# Fitting a minibinder to a Vibrio diguanylate cyclase

The target is a diguanylate cyclase from Vibrio, possibly a single domain of the protein. All structures here are computed, and every verdict on binding comes from calculation rather than experiment.

Target sequence: PTESVVYYSKEMERLAYLAHHDSLTGLANRSELYRVVEDILASNHNTLVPFALIYLDLDGFKQVNDSFGHDAGDEVLKQVSERLLSQVRSHDLVARLSGDEFVLVIYPSERDSVTHLANRLLTVIAQDMVYRGQVLRVGAS

Starting binder, 65 residues: ELPPDWWLRFDGDDAIPMFVLYVEGDGDPEDREELREIALLIVEGEIEEAIRRAERLNRRRARRR

Computed backbone of the complex, before any changes:
Amino acid sequence: PTESVVYYSKEMERLAYLAHHDSLTGLANRSELYRVVEDILASNHNTLVPFALIYLDLDGFKQVNDSFGHDAGDEVLKQVSERLLSQVRSHDLVARLSGDEFVLVIYPSERDSVTHLANRLLTVIAQDMVYRGQVLRVGAS
Amino acid sequence: ELPPDWWLRFDGDDAIPMFVLYVEGDGDPEDREELREIALLIVEGEIEEAIRRAERLNRRRARRR
Repeated sequence: PTESVVYYSKEMERLAYLAHHDSLTGLANRSELYRVVEDILASNHNTLVPFALIYLDLDGFKQVNDSFGHDAGDEVLKQVSERLLSQVRSHDLVARLSGDEFVLVIYPSERDSVTHLANRLLTVIAQDMVYRGQVLRVGAS
Repeated sequence: ELPPDWWLRFDGDDAIPMFVLYVEGDGDPEDREELREIALLIVEGEIEEAIRRAERLNRRRARRR
């Protein structure tokens, strides 16, 4: 392989990553979320393996931006993203749609497990965050 | 309050901070198509409409029982 072929392959990998991930948090973006959900729905047209979508938005996110600036808001999003990822399995998807909105795809799923997960998510999002010596709090409202 | 089979709201009566759509394995093909539409509404961020349609679907299922 030539050096130009290697360079082109790396650029294509970067473009593919950006097409499917949020640049701030590294989570899946809306395009990747759509593709994953469509794949689940298409593969299950005759027999369904149960799955769940969990939507949440952050209470107080605008207040953080207004009170502490955009960099503080960005840090909140990164920490929330890490907390969400810590609660799911590697094959589950966590996506950021916009601003302070997140969607998780839990597949396969079981109702009691999803209920327990939802309660855990609310708990971990509510935990304190530290930014430049300030304690910040958001909650899923 | 926990609604019936296909979606759940968490966080008590005073807020709607989290909306859970749970899609079961078996079901009427018409219900599956509605669940598909609801899932895509969630992906698009049309949460209020997704909730309204999910509630309608749950009511229809409750009537069959």

The binder's second strand pairs with a target strand, with binder F19, L21 and V23 making backbone hydrogen bonds to target Y55, L53 and F51. Binder M18 and Y22 reach toward the target helix that carries R111 and L122. The binder's first helix lies against another target helix, around Y34 and L41.

Edits always refer to the binder. Each mutant is made from, and compared with, the baseline: the best design so far, initially the starting one.

## The strands and helices

Problem: F19, in the second strand, pairs with and leans on target Y55. R36, in the first helix, forms a salt bridge with target E38 and touches L41. What does F19L+R36V do?

Solution: Predicted binding is about the same, so the baseline stays. L19 keeps both interactions, while V36 retains only target L41. Binder L40 and I42 lose target E38 and V103, respectively. Neither the ring nor the salt bridge seems essential.

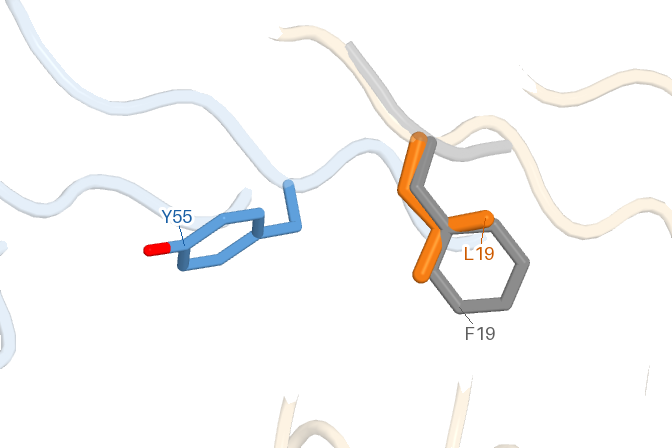
F19L beside target Y55, with the old side chain gray, the new one orange and target residues blue. Dashes in these pictures mark polar contacts in a single prediction; the text follows the consensus of the predictions, so the two can differ.

Problem: F10, in the first strand, rests on target A118 and L122. How does F10M fare?

Solution: The mutant is level with the baseline in predicted binding and is set aside. M10 finds no lasting target contact, which suggests the ring's packing adds little.

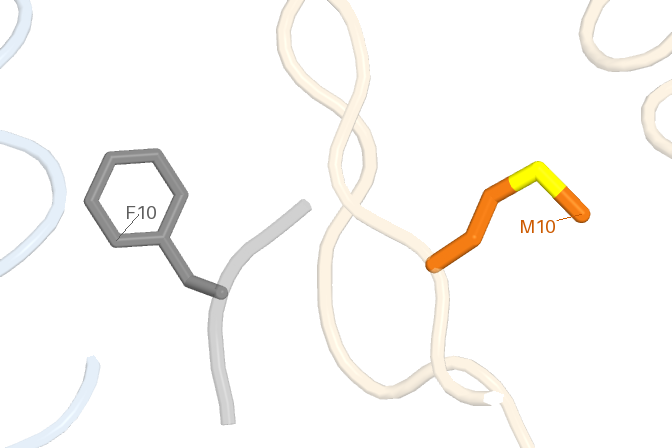
F10M, with the old binder overlaid on the new pose and no target residue near enough to draw.

Problem: R36 reaches target E38 and L41. What happens with R36Q alone?

Solution: Predicted binding is stronger, and this mutant becomes the baseline. Q36 stays on target L41 without the salt bridge, while binder L21 and L40 stop packing against target L53 and E38. These losses do not explain the gain, and simply removing the charge may not either, since the mutant with V36 showed no improvement.

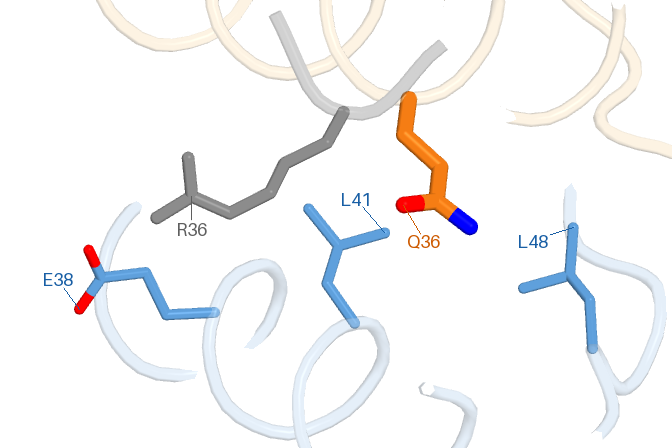
R36Q with target E38, L41 and L48.

Problem: R9, in the first strand, has no regular target partner, and I47, in the second helix, touches target Y55. What comes of R9H+I47V?

Solution: Predicted binding hardly moves, and neither edit is kept. H9 also lacks a partner, and V47 still reaches target Y55, so a shorter nonpolar side chain appears sufficient there.

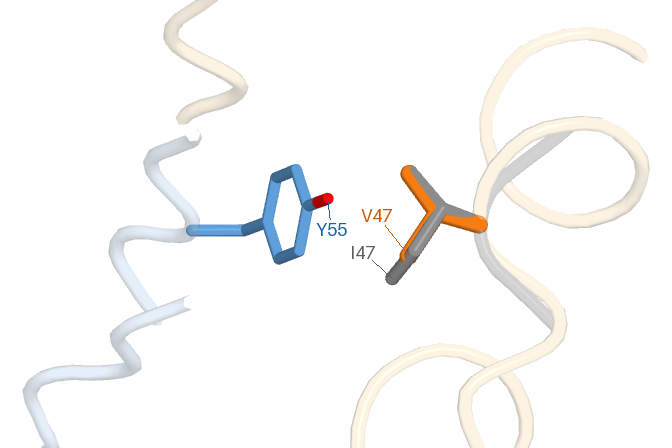
I47V next to target Y55.

Problem: Loop residue P3 makes no consistent target contact. Y22, in the second strand, lies against target P50, S109, E110, R111 and V114. What is the effect of P3Q+Y22F?

Solution: The baseline stands, as predicted binding is similar. Q3 remains unengaged, F22 keeps target R111 and V114, and binder P4 loses a backbone hydrogen bond to target R111. The tyrosine hydroxyl looks dispensable.

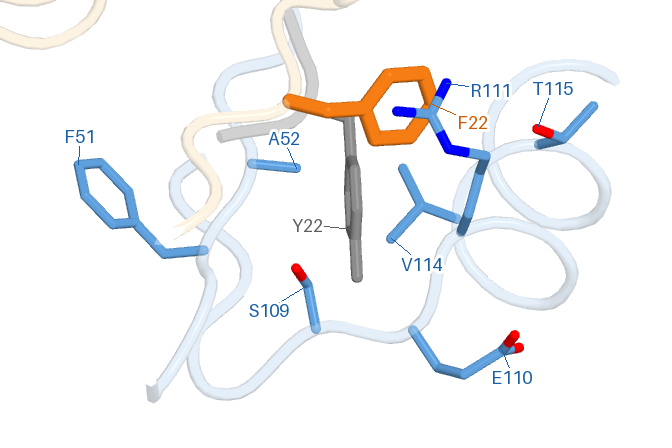
Y22F among target F51, S109, E110, R111 and V114.

## Side chains facing the target's sheet and helices

Problem: M18, in the second strand, nestles among target I54, L56, A118, L121 and L122. A39, in the first helix, grazes target F51 and L53. Where does M18W+A39F lead?

Solution: Predicted binding is much weaker, and the mutant is dropped. The binder shifts: W18 keeps target L56 and L122 and hydrogen-bonds to the S141 backbone, but leaves I54, A118 and L121. F39 meets target V37, L41, F51 and L53, while binder L40, V43 and E44 lose contacts. Extra bulk probably displaces the binder, though either ring could be responsible.

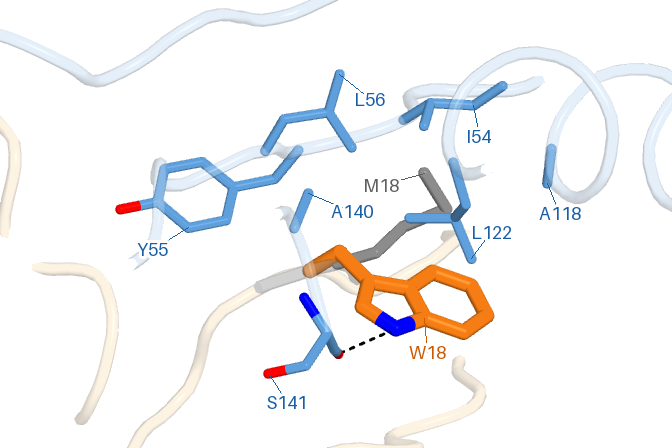
M18W with target I54, L56, A118, L122 and S141.

Problem: In the baseline, R32 of the first helix only brushes target L48. What about R32T?

Solution: There is no appreciable change in predicted binding, and R32 stays. T32 is just as marginal, and binder E24 picks up target P50. Position 32 seems peripheral.

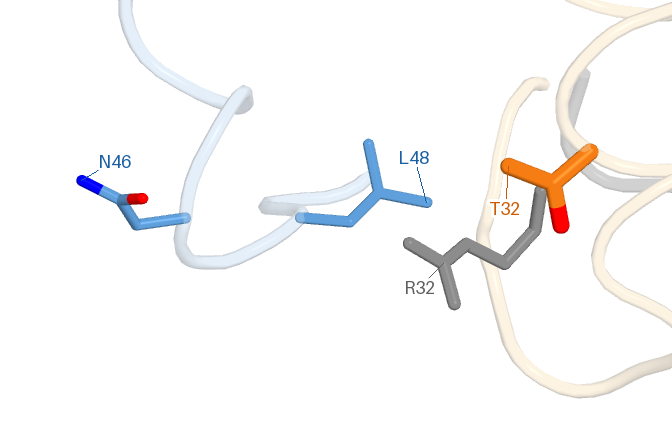
R32T near target N46 and L48.

Problem: Y22 covers the target patch running from P50 to R111 and V114. How does Y22R compare?

Solution: It matches the baseline in predicted binding and is not adopted. R22 touches target P50 and R111 and hydrogen-bonds to S109. That bond and the long side chain's packing may offset the positive charge now close to target R111.

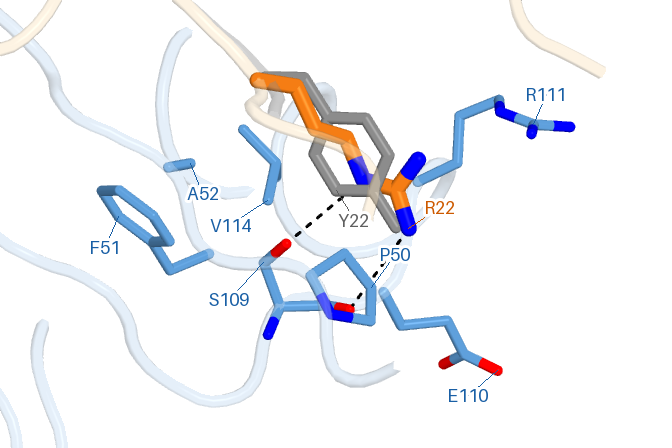
Y22R with target P50, S109, E110, R111 and V114.

Problem: F19 holds target Y55 by backbone and side chain, and Y22 sits by target R111 and V114. What follows from F19Q+Y22P?

Solution: This mutant is discarded, with far weaker predicted binding. It cannot be placed reliably on the target, so its contacts are unknown. Proline lacks a backbone NH and plausibly distorts the pairing strand, but the polar Q19 may share the blame.

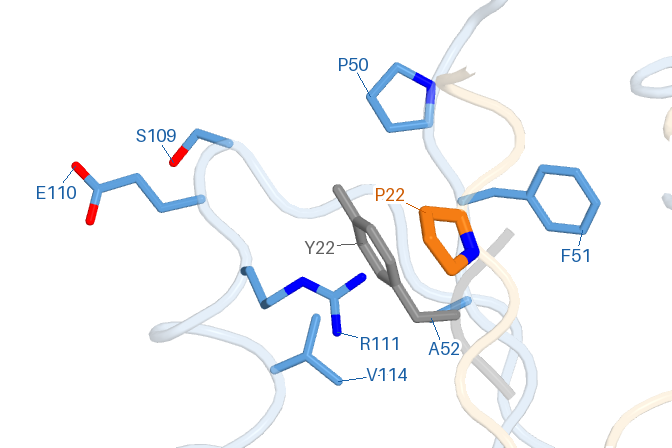
Y22P with target P50, F51, A52, R111 and V114.

Problem: V43, in the first helix, fits against target L33, Y34 and V37, and its backbone hydrogen-bonds to target R30. What does V43M bring?

Solution: Weaker predicted binding leaves the baseline in place. M43 keeps the same partners, but binder L40 loses target L41 and binder E44 loses its backbone bond to target R30. The longer side chain may nudge the helix out of position.

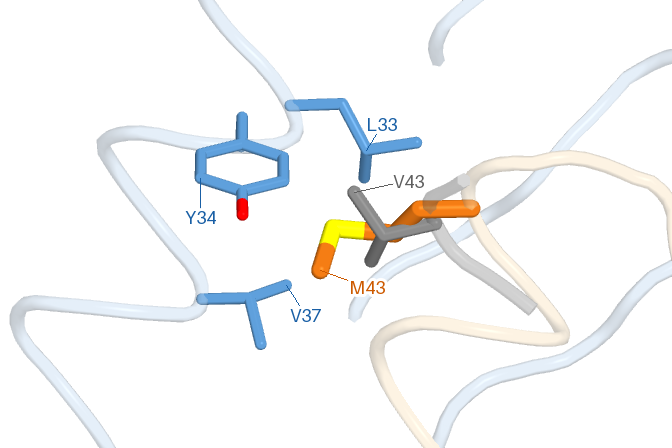
V43M against target L33, Y34 and V37.

## The second strand and the loops

Problem: Y22 packs against the target around R111, and loop residue G25 skims target L48 and P50. How does Y22D+G25D turn out?

Solution: Predicted binding becomes much weaker, so both edits are rejected. D22 forms a salt bridge with target R111 but gives up the tyrosine's packing, and D25 touches target L48. A short acid may cover this patch less well than tyrosine, phenylalanine or arginine, although the charge at 25 could also be costly.

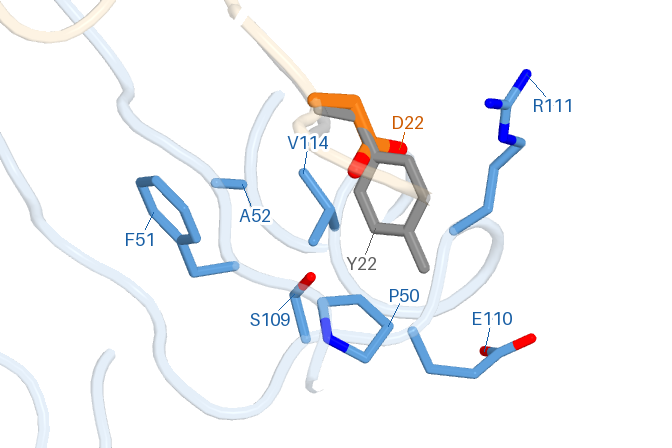
Y22D with target P50, S109, E110, R111 and V114.

Problem: In the second strand, I16 lightly touches target Y55 and D57, and V20 rests on target I54. What results from I16R+V20K?

Solution: The baseline remains, because predicted binding is far weaker. No dependable pose emerges. Burying lysine's charge against target I54 is a likely cause, but its effect cannot be separated from that of R16.

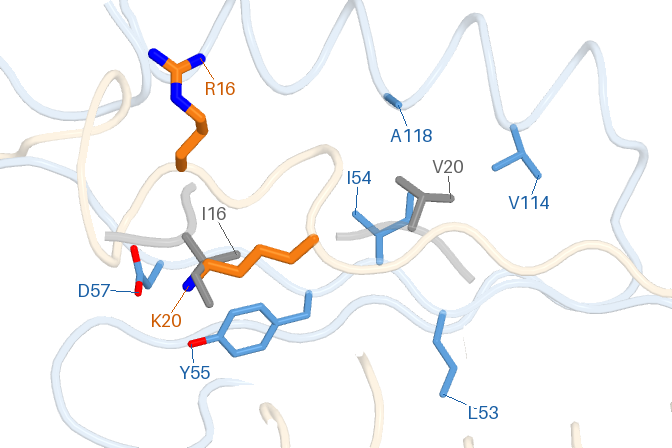
I16R+V20K overlaid on the earlier design's pose, with target L53, I54, Y55, D57, V114 and A118.

Problem: Loop residue P4 makes a backbone hydrogen bond to target R111. What does P4V change?

Solution: Predicted binding holds steady, and P4 is retained. V4 makes the same bond, presumably because it involves only the binder's main chain.

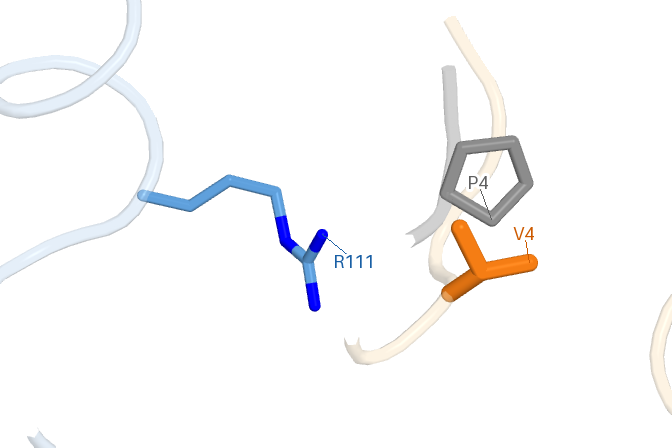
P4V beside target R111.

Problem: D11, in the first strand, has no persistent contact with the target. What is the result of D11N?

Solution: Predicted binding is essentially unchanged, and the edit is not carried forward. N11 also stays clear of the target, though binder I16 gains target L58. The charge here seems unimportant.

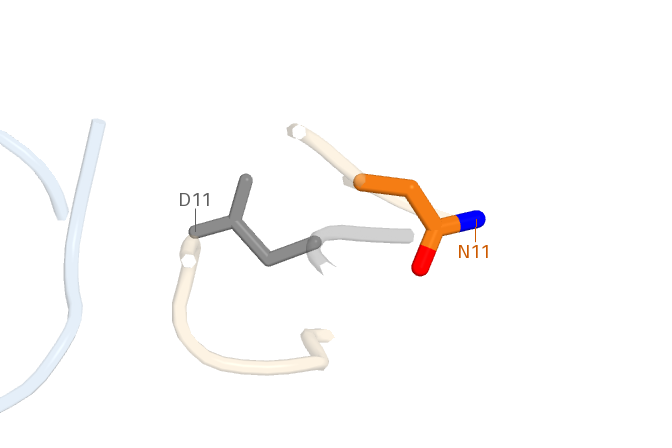
D11N, with the old binder overlaid on the new pose and no target residue within drawing range.

Problem: I16 sits at the fringe of target Y55 and D57, and loop residue E24 forms a salt bridge with target R111. How does I16Y+E24W perform?

Solution: The mutant has weaker predicted binding and is passed over. Y16 finds no stable contact, and W24 lies on target P50 and R111. Ring packing may be a poor substitute for the charge pair, though Y16 could contribute too.

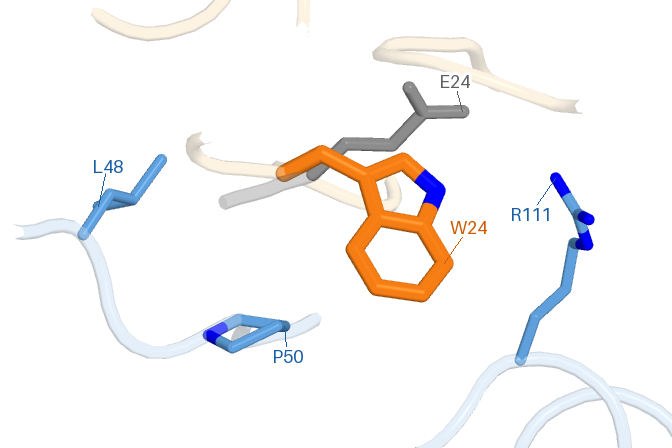
E24W with target L48, P50 and R111.

## Along the paired strands

Problem: M18 occupies the nonpolar pocket between target I54 and L122, and L21 pairs by backbone with target L53. What happens with M18K+L21I?

Solution: Predicted binding is much weaker, and the baseline is unchanged. I21 preserves the pairing, but K18 retains only target L122. Binder P17 loses its backbone bond to target D57, and binder I42 loses target L53. A charge probably suits this pocket poorly, although neither edit is tested alone.

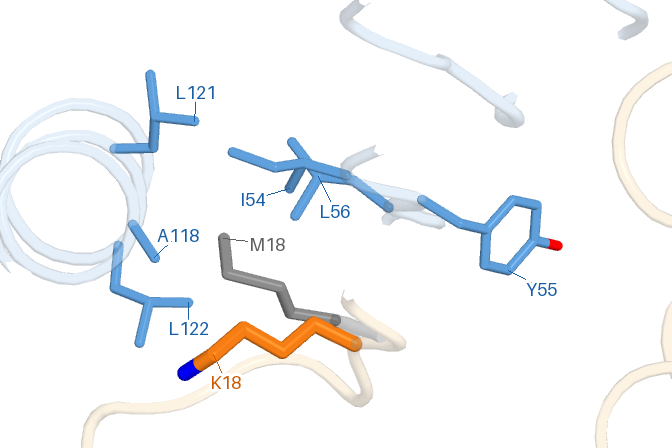
M18K with target I54, L56, A118, L121 and L122.

Problem: D11 has no settled target partner, and G25 just reaches target L48 and P50. What does D11N+G25M yield?

Solution: Predicted binding is comparable, so neither edit is taken up. N11 remains free, while M25 packs against target N44, L48 and F51. Added contact at this rim apparently earns little.

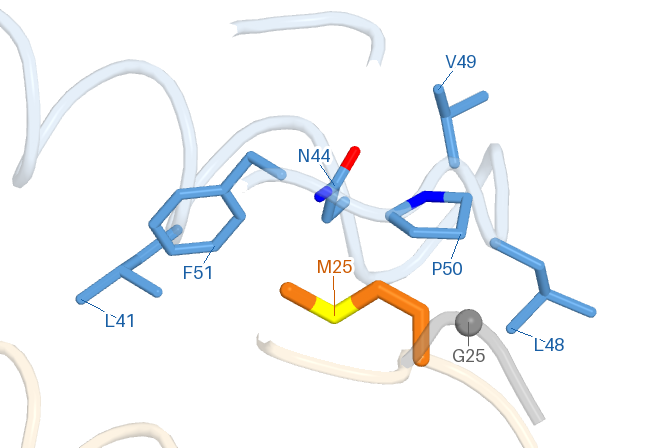
G25M with target N44, L48, P50 and F51.

Problem: P17, in the second strand, shares a backbone hydrogen bond with target D57, and Y22 spans target P50, S109, E110, R111 and V114. What comes of P17T+Y22F?

Solution: Stronger predicted binding makes this the new baseline. T17 keeps the bond to target D57, and F22 packs on target R111 and V114. Binder A15 gains backbone bonds to target D59 and G60, and binder I16 gains target V138. Replacing proline may let the strand pairing extend. Since Y22F gave no gain alongside P3Q, P17T is the likelier contributor, but no mutant isolates it.

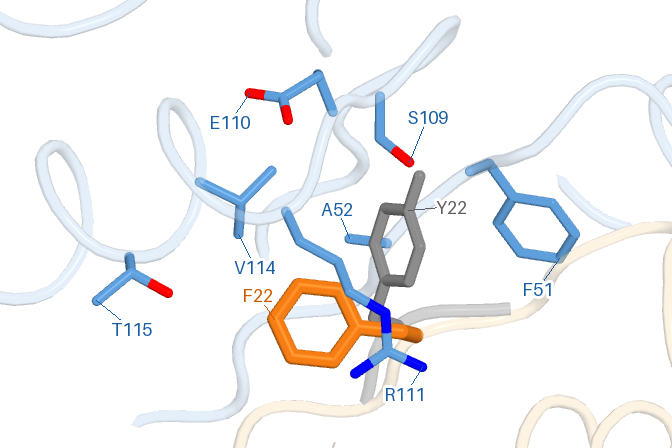
Y22F with target F51, A52, R111, V114 and T115.

## What this target wants from a binder

The best design overall carries P17T+Y22F+R36Q. Its predicted binding is stronger than the starting design's, and its interface is modelled with confidence.

Final binder: ELPPDWWLRFDGDDAITMFVLFVEGDGDPEDREELQEIALLIVEGEIEEAIRRAERLNRRRARRR

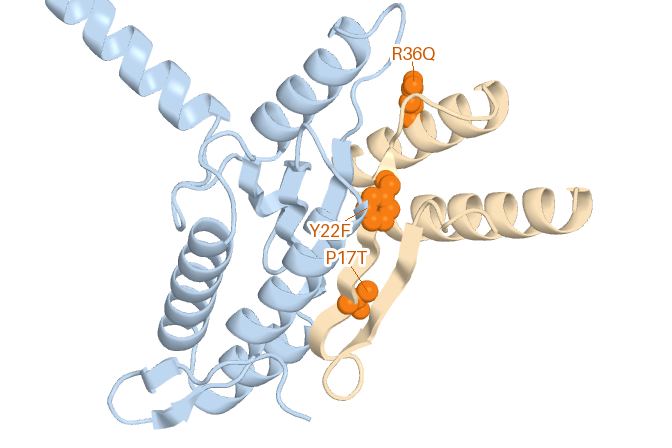
The whole final complex, with the target pale blue, the binder pale orange and side chains that differ from the start as orange spheres.

The predictions favor a long, regular strand, with binder positions 15, 17, 19, 21 and 23 paired along the target from G60 to F51. Its side chains are best kept largely nonpolar: methionine at 18 for the pocket around target L121 and L122, valine at 20 against target I54, and phenylalanine or leucine at 19 against target Y55.

Near target R111, the models favor a side chain large enough to pack at binder 22 and an acid at 24. In the binder's first helix, they prefer compact valine to methionine at 43, and glutamine to arginine at 36. Binder positions 4, 10, 11 and 32 tolerate the edits tried.

The predictions argue against charges at binder 18 or 20, proline within the pairing strand, aspartates at 22 and 25, and large rings at 18 and 39 or at 16 and 24. Each of these warnings rests on paired edits, so the blame for any single residue remains an inference.